Mutations in a minibinder against a bacterial amidohydrolase-related protein

A tryptophan on one of the target's helices marks one side of the binding site, which extends across neighbouring helices and loops to a strand and the chain's final leucine. The target is an amidohydrolase-related domain-containing protein from bacteria, and the binder is a 94-residue minibinder with three helices and a short strand.

Target sequence: MYGEHGRPIYLDRIAADFPELKILGSHTGYPWVEELISVCYKWDNIWFGCSAWMPRLWSPAIVQYVNSRLGAERCIWGTNMLPWKECLQQIDALGLREENKNRLIRENAIELFKL

Starting binder sequence: SKFFKDKNISEDMEKKLEKAQKELIKSLQKIKDKYSNKLSSKELIKLFFKEFKKFEKKYRESADEDDAEDIIEFLELQLFNFFADNIHVISKEN

In silico complex, binder last:
Amino acid sequence: MYGEHGRPIYLDRIAADFPELKILGSHTGYPWVEELISVCYKWDNIWFGCSAWMPRLWSPAIVQYVNSRLGAERCIWGTNMLPWKECLQQIDALGLREENKNRLIRENAIELFKL
Amino acid sequence: SKFFKDKNISEDMEKKLEKAQKELIKSLQKIKDKYSNKLSSKELIKLFFKEFKKFEKKYRESADEDDAEDIIEFLELQLFNFFADNIHVISKEN
Repeated sequence: MYGEHGRPIYLDRIAADFPELKILGSHTGYPWVEELISVCYKWDNIWFGCSAWMPRLWSPAIVQYVNSRLGAERCIWGTNMLPWKECLQQIDALGLREENKNRLIRENAIELFKL
Repeated sequence: SKFFKDKNISEDMEKKLEKAQKELIKSLQKIKDKYSNKLSSKELIKLFFKEFKKFEKKYRESADEDDAEDIIEFLELQLFNFFADNIHVISKEN
């Protein structure tokens, strides 16, 4: 249910009521991408999931967010069964700074899923 | 990572990576199917990491150390992709 729900604004109440939870909003929040980004800016326990869509189809707002100071540490890449090689090639083509590509594909996931 | 610049991965190496991916995902999915309704996200993540460590050991004990580290790096990416696809809520508590 969480993270796969259609409207990111509902995560606002959940983040407020359950500060002890780390929450991953998945599938870029599509079609409400800017809402998920907004919720991620507001709450430090919500993470932005870049999944379910080939990177060439990601909203330009996502690229700006991944490259932003705050977004760089909160974005998680997931394939959701998409072809990994084509996804990585398209991520490489997005114009992200190298450190932010590494955060998106690896380092942020280490932080989110660490025990 | 070398996986962004595709010209460095041979067809033979791609086959090895895809086989390794299929094996890892099958193992992780089996764990998820068996335990997802019985364990917390934290406990599931522990089991997934334990399974991944078995794959690390398998490939590090292989005769080709250069291939092993590339395969392990790739499998780590696949592990985190599996987490991002399947684990959406995690308690901060121990």

All structures and binding effects here are model predictions, and experiments might show something different.

At the start, the binder's first and third helices meet that tryptophan, the target's Trp84. The third helix also lies against target residues 77–80 and 105–113, the second helix touches target Leu115, and the binder's tail pairs with the target strand at Lys22 and Leu24. Each trial mutates the working design, meaning the best binder so far, and is compared with it.

In trial 1, leucine in place of Glu18 with valine in place of Gln21 is likely to be strongly detrimental to binding. Both original residues, on the first helix, only graze target Trp84. Leu18 does the same, Val21 has no lasting contact, and the binder's distant Ile90 stops packing against target Lys22. These small shifts do not explain so large a loss, and the pair is dropped.

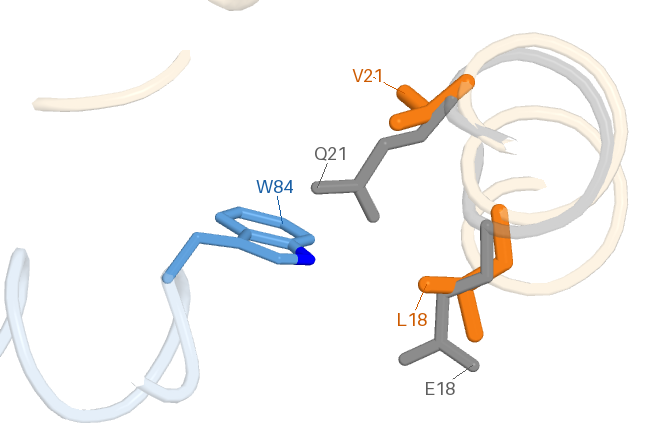
Leucine in place of Glu18 and valine in place of Gln21 near target Trp84, with old side chains gray, new ones orange and target residues blue. Throughout, dashed lines are the polar contacts of just the one model drawn; the text counts only contacts that most of the models share.

In trial 2, tyrosine in place of Phe80 is a predicted improvement in binding. On the third helix, phenylalanine packs against target Ala109 and Ile110. Tyrosine keeps both and also reaches target Phe113, while the binder's Phe49 gains contact with target Leu115. The hydroxyl forms no evident hydrogen bond, so the benefit may come from a longer aromatic side chain covering more of this nonpolar patch. Tyr80 enters the working design.

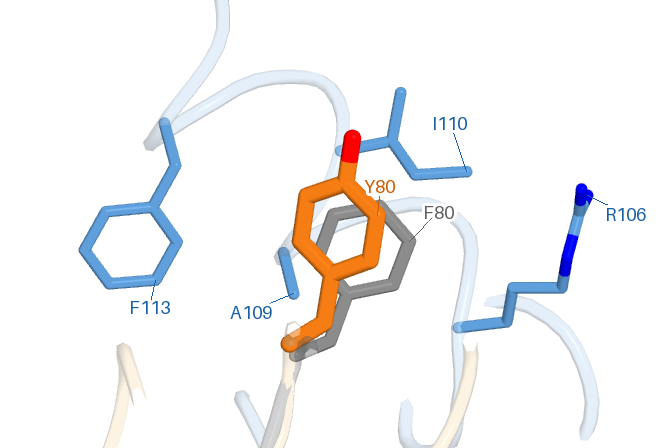
Tyrosine in place of Phe80, with target Arg106, Ala109, Ile110 and Phe113.

In trial 3, computed affinity with threonine in place of Asp6 and arginine in place of Lys42 turns out higher. Asp6, in the N-terminal loop, has no stable partner, whereas threonine packs against target Lys85 and Gln89 and hydrogen-bonds to the latter. On the second helix, arginine keeps lysine's packing against target Leu115 and adds a hydrogen bond to its backbone. The binder's Ser1 gains a backbone hydrogen bond to target Asn102, and its Phe4 gains packing at target Ile91 and Asp92, although binder Phe49 and Asp85 lose some packing. Either mutation could be responsible, and both are carried forward.

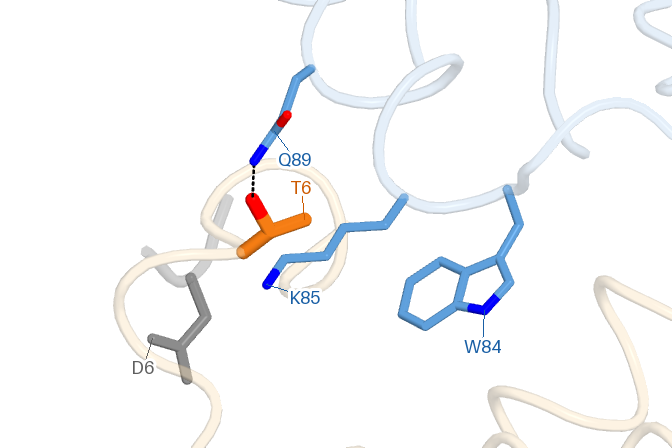
Threonine in place of Asp6, with the old binder laid onto the new pose beside target Trp84, Lys85 and Gln89.

In trial 4, glycine in place of Lys46 with tyrosine in place of Phe74 is modelled as affinity-reducing. Tyr74, on the third helix, keeps phenylalanine's packing against target Trp84 and adds a hydrogen bond. Gly46, however, gives up most of lysine's contact with target Leu115, and the contacts just gained by binder Ser1 and Phe4 disappear. Glycine may also loosen the second helix, though the two effects cannot be separated. Neither mutation is kept.

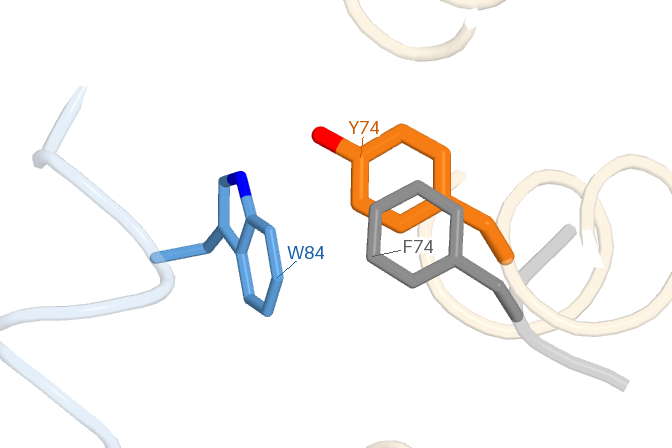
Tyrosine in place of Phe74 beside target Trp84.

In trial 5, methionine in place of Val89 gives, by the model's reckoning, about as good a binder as the working design. Valine, on the binder's strand, packs against target Leu21, and the longer methionine also reaches target Tyr2 and Ile14. There appears to be room here but little reward for filling it, so valine stays.

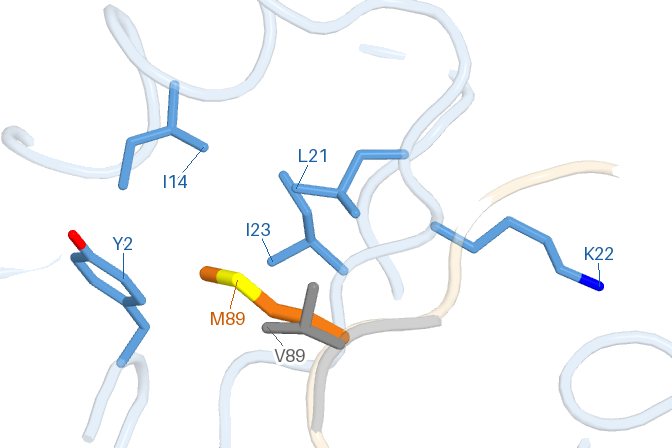
Methionine in place of Val89, with target Tyr2, Ile14 and Leu21 to Ile23.

In trial 6, asparagine in place of Glu93 is likely neutral for binding. Neither side chain, in the binder's C-terminal loop, holds a steady contact with the target, which probably explains why removing the charge matters little. Glu93 remains.

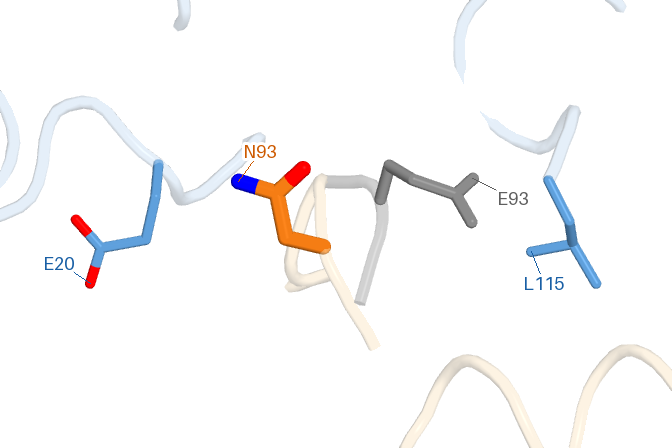
Asparagine in place of Glu93, with target Glu20 and Leu115.

In trial 7, tyrosine in place of Glu14 is neither a gain nor a loss in predicted binding. The first-helix glutamate packs against target Lys85 and forms a salt bridge with it. Tyrosine gives up the bridge but packs against both Lys85 and Trp84 of the target, and the binder's Glu18 gains a hydrogen bond to that tryptophan. The new contacts may offset the lost charge pair. The working design is unchanged.

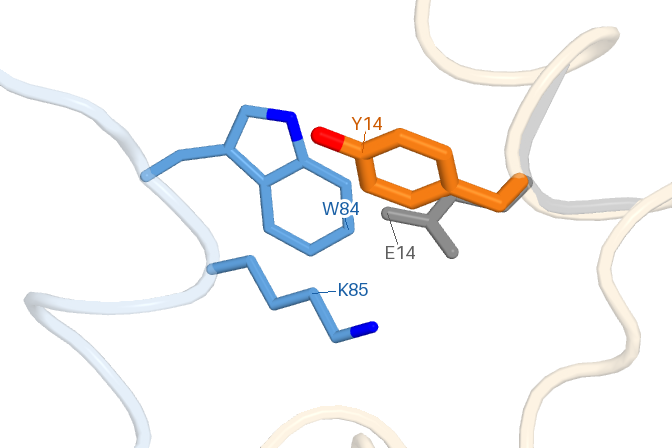
Tyrosine in place of Glu14, with target Trp84 and Lys85.

In trial 8, modelled affinity with asparagine in place of Ser1 is essentially unchanged. The hydrogen bond to target Asn102 comes from the binder's backbone, so it survives the swap. Added packing against target Ile105 brings no clear benefit, and serine stays.

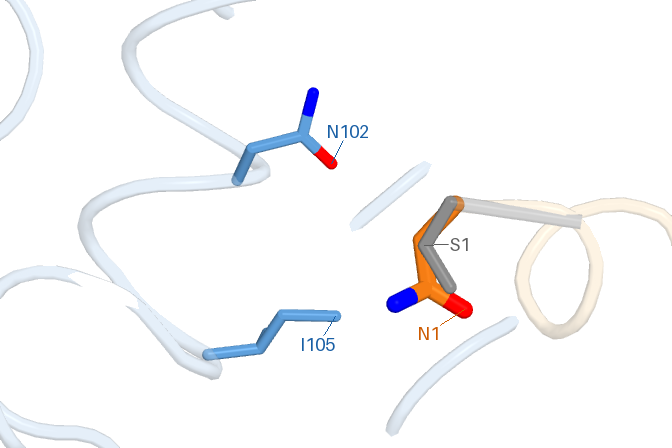
Asparagine in place of Ser1, with target Asn102 and Ile105.

In trial 9, aspartate in place of Glu76 with isoleucine in place of Tyr80 is predicted to reduce affinity. Aspartate preserves the third helix's salt bridge to target Arg106. Isoleucine packs against that arginine but loses tyrosine's contacts with target Ala109, Ile110 and Phe113. The binder's Arg42, Ile45 and Lys46 all leave target Leu115, and Arg42 approaches the like charge of target Lys22. Losing the ring is the more plausible cause, although this pair cannot establish it. Both mutations are dropped.

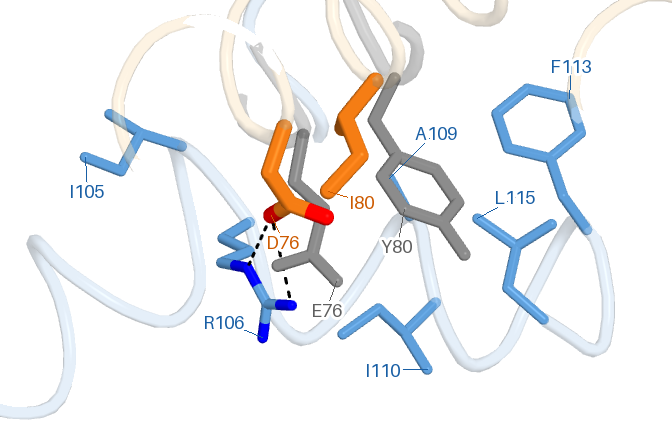
Isoleucine in place of Tyr80 and aspartate in place of Glu76, with target residues including Arg106, Ala109, Ile110 and Phe113.

In trial 10, arginine in place of Glu14 with serine in place of Ile87 gives a far weaker binder in the prediction. The model cannot place it with confidence, so its new contacts are unknown. Arginine would put a positive charge where glutamate pairs with target Lys85, and serine would remove the nonpolar loop side chain that packs against target Phe113. Either could contribute, and neither is kept.

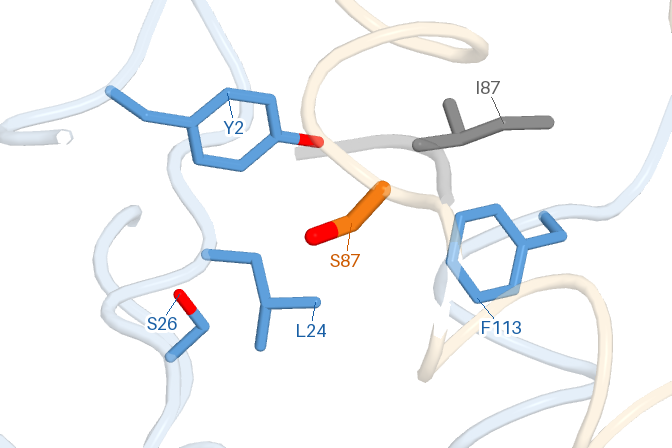
Serine in place of Ile87, with target Tyr2, Leu24, Ser26 and Phe113.

In trial 11, glutamate in place of Asp85 with tyrosine in place of His88 is expected to be neutral for binding. On the third helix, glutamate keeps aspartate's hydrogen bonds to target Thr79 and Asn80 and adds packing against both. In the following loop, tyrosine keeps histidine's backbone pairing and packing with target Leu24 and also touches target Ser26. Preserved hydrogen bonding may explain the tolerance. The pair is not adopted.

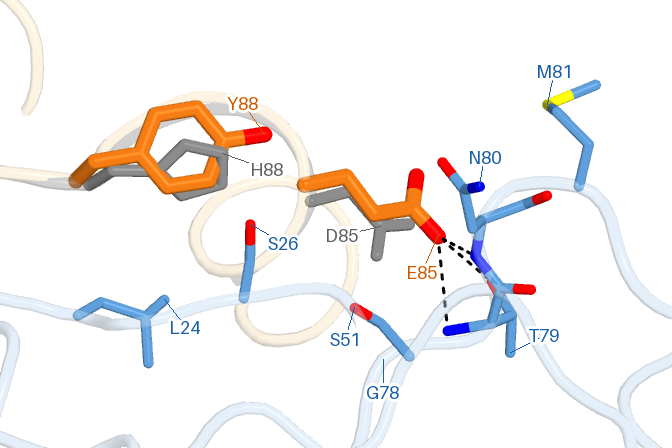
Tyrosine in place of His88 and glutamate in place of Asp85, with target residues including Leu24, Ser26, Thr79 and Asn80.

In trial 12, valine in place of Tyr80 is a step backward in computed binding. Valine reaches target Ala109 but not Ile110 or Phe113. As with isoleucine, the second helix leaves target Leu115 and binder Arg42 nears target Lys22, while binder Ile45 and Phe83 take up contacts with target Phe113 and Leu115, respectively. This lone mutation suggests that a short, branched side chain cannot fill the patch or hold the neighbouring helix in position. Tyrosine stays.

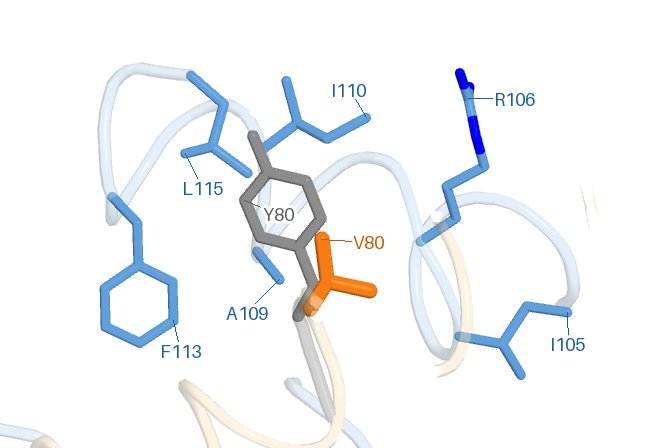
Valine in place of Tyr80, with target residues including Ala109, Ile110, Phe113 and Leu115.

In trial 13, predicted affinity with aspartate in place of Glu18 and asparagine in place of Ser91 turns out about the same. Aspartate hydrogen-bonds to target Trp84, which glutamate only brushes. On the strand, asparagine packs against target Leu21, where serine makes only slight contact. Both positions seem peripheral, and the original residues remain.

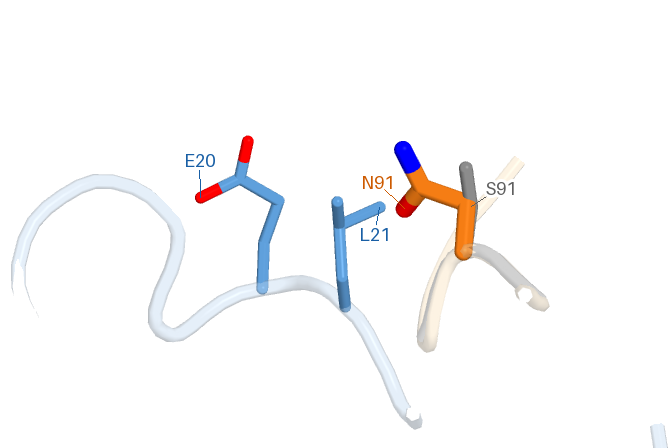
Asparagine in place of Ser91, with target Glu20 and Leu21.

In trial 14, tryptophan in place of Phe83 with asparagine in place of Asp85 is modelled as affinity-neutral. Tryptophan packs against target Phe113 as phenylalanine does. Asparagine loses the hydrogen bonds to target Thr79, keeps the one to the backbone of target Asn80, and packs against that residue and target Gly78. The binder's Tyr80 trades target Phe113 for Arg106, so that one contact is probably not the whole of its value. Neither mutation is carried forward.

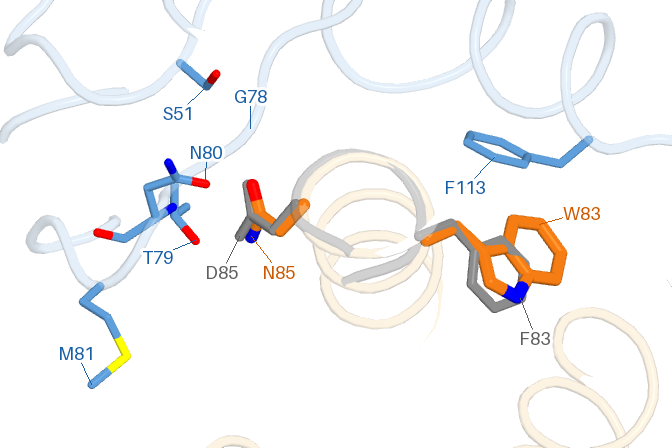
Asparagine in place of Asp85 and tryptophan in place of Phe83, with target residues including Gly78, Thr79, Asn80 and Phe113.

In trial 15, the model rates tryptophan in place of Leu17 as level with the working design. Both side chains pack against target Trp84 from the first helix. The binder's Glu18 gains a hydrogen bond to that residue, while its Thr6 loses packing against target Gln89. Leucine seems to provide enough nonpolar surface, and it stays.

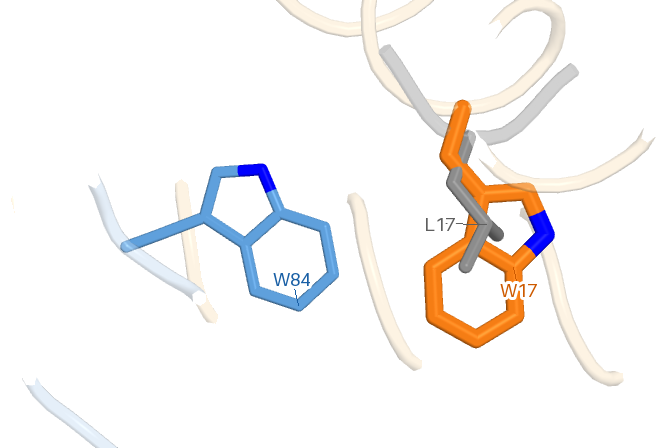
Tryptophan in place of Leu17 beside target Trp84.

In trial 16, threonine in place of Ser1 with tyrosine in place of Leu17 is likely to leave binding much as it is. Threonine keeps the backbone hydrogen bond to target Asn102. Tyrosine takes over leucine's packing against target Trp84, joined by the binder's Ile9. Both positions again appear tolerant, and the working design is unchanged.

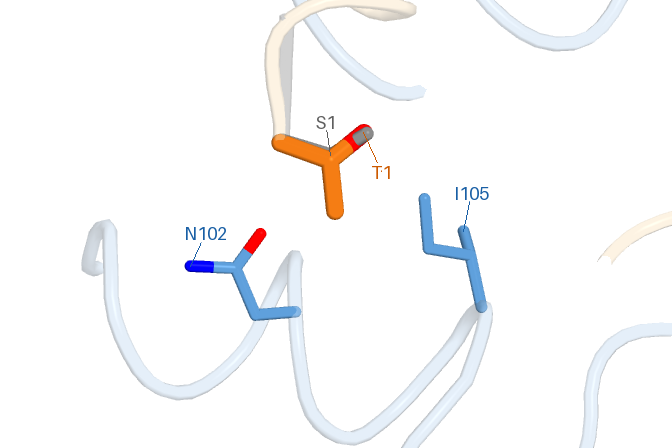
Threonine in place of Ser1, with target Asn102 and Ile105.

In trial 17, serine in place of Asn81 with phenylalanine in place of Val89 brings neither gain nor loss in predicted binding. On the third helix, serine loses asparagine's packing against target Trp77, Gly78 and Thr79, but keeps the hydrogen bond to that threonine's backbone and adds another to the same residue. Phenylalanine extends valine's contact with target Leu21 to Tyr2 and Ile23, while the binder's Lys92 loses its hydrogen bonds to target Pro19 and Glu20. Gains and losses may cancel, and the pair is set aside.

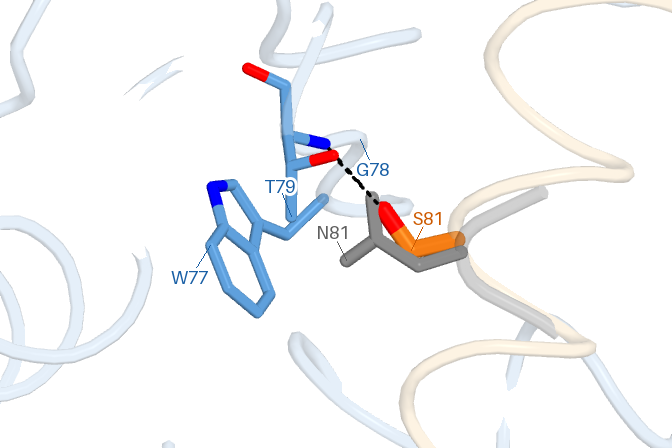
Serine in place of Asn81, with target Trp77, Gly78 and Thr79.

In trial 18, computed affinity with valine in place of Phe3 and serine in place of Ile90 turns out lower. Serine keeps the strand's backbone pairing with target Lys22 but loses isoleucine's packing against target Lys22, Leu112 and Phe113. In the N-terminal loop, phenylalanine only skims target Leu88, whereas valine packs against target Asn102. Nearby, binder Ser1 loses its hydrogen bond and binder Phe4 leaves target Leu88 and Ile91. Lost nonpolar packing at either end could explain the decline, and neither mutation is kept.

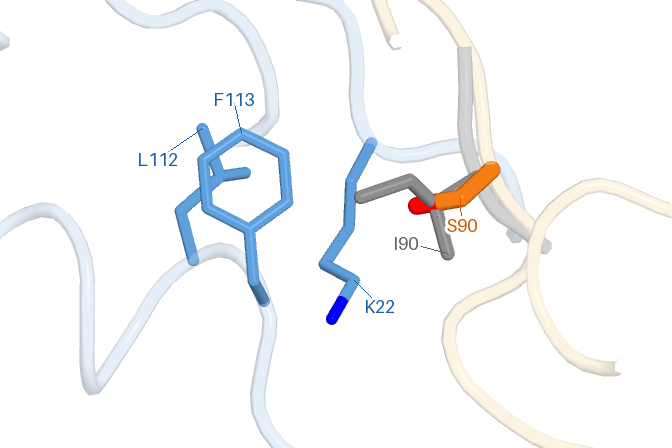
Serine in place of Ile90, with target Lys22, Leu112 and Phe113.

The best design overall is the one from trial 3, with threonine in place of Asp6, arginine in place of Lys42 and tyrosine in place of Phe80. It is predicted to bind better than the starting design, and its interface is modelled with confidence.

Final binder sequence: SKFFKTKNISEDMEKKLEKAQKELIKSLQKIKDKYSNKLSSRELIKLFFKEFKKFEKKYRESADEDDAEDIIEFLELQLYNFFADNIHVISKEN

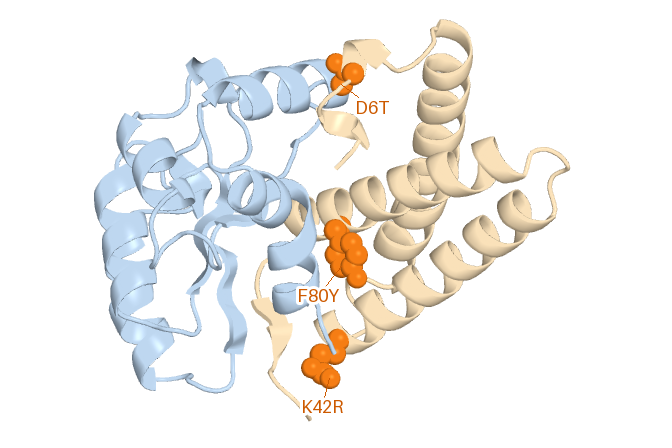
The whole final complex, with the target pale blue, the binder pale orange and side chains that differ from the start as orange spheres.

The predictions favor, most clearly, an aromatic side chain at binder position 80, preferably tyrosine, over target Ala109, Ile110 and Phe113. They also favor Thr6 and Arg42 as a pair, hydrogen-bonding to target Gln89 and the backbone of target Leu115. The best model further rests on nonpolar binder side chains: Phe4 against target Leu88, Ile91 and Ile105, Leu17 and Phe74 against target Trp84, and Phe83, Ile87 and Ile90 around target Phe113. Its polar contacts include hydrogen bonds from binder positions 81 and 85 to the target's Thr79–Asn80 loop, an acid at binder position 76 facing target Arg106, and backbone pairing with the target strand.

Extra bulk at binder positions 17 and 89 is tolerated without predicted gain, as are the swaps tried at 1 and 93. The predictions disfavor short, branched side chains at binder position 80. Serine at 87 or 90, glycine at 46, arginine at 14 facing target Lys85, and nonpolar replacements at 18 and 21 also warrant caution, although each appears only alongside a second mutation.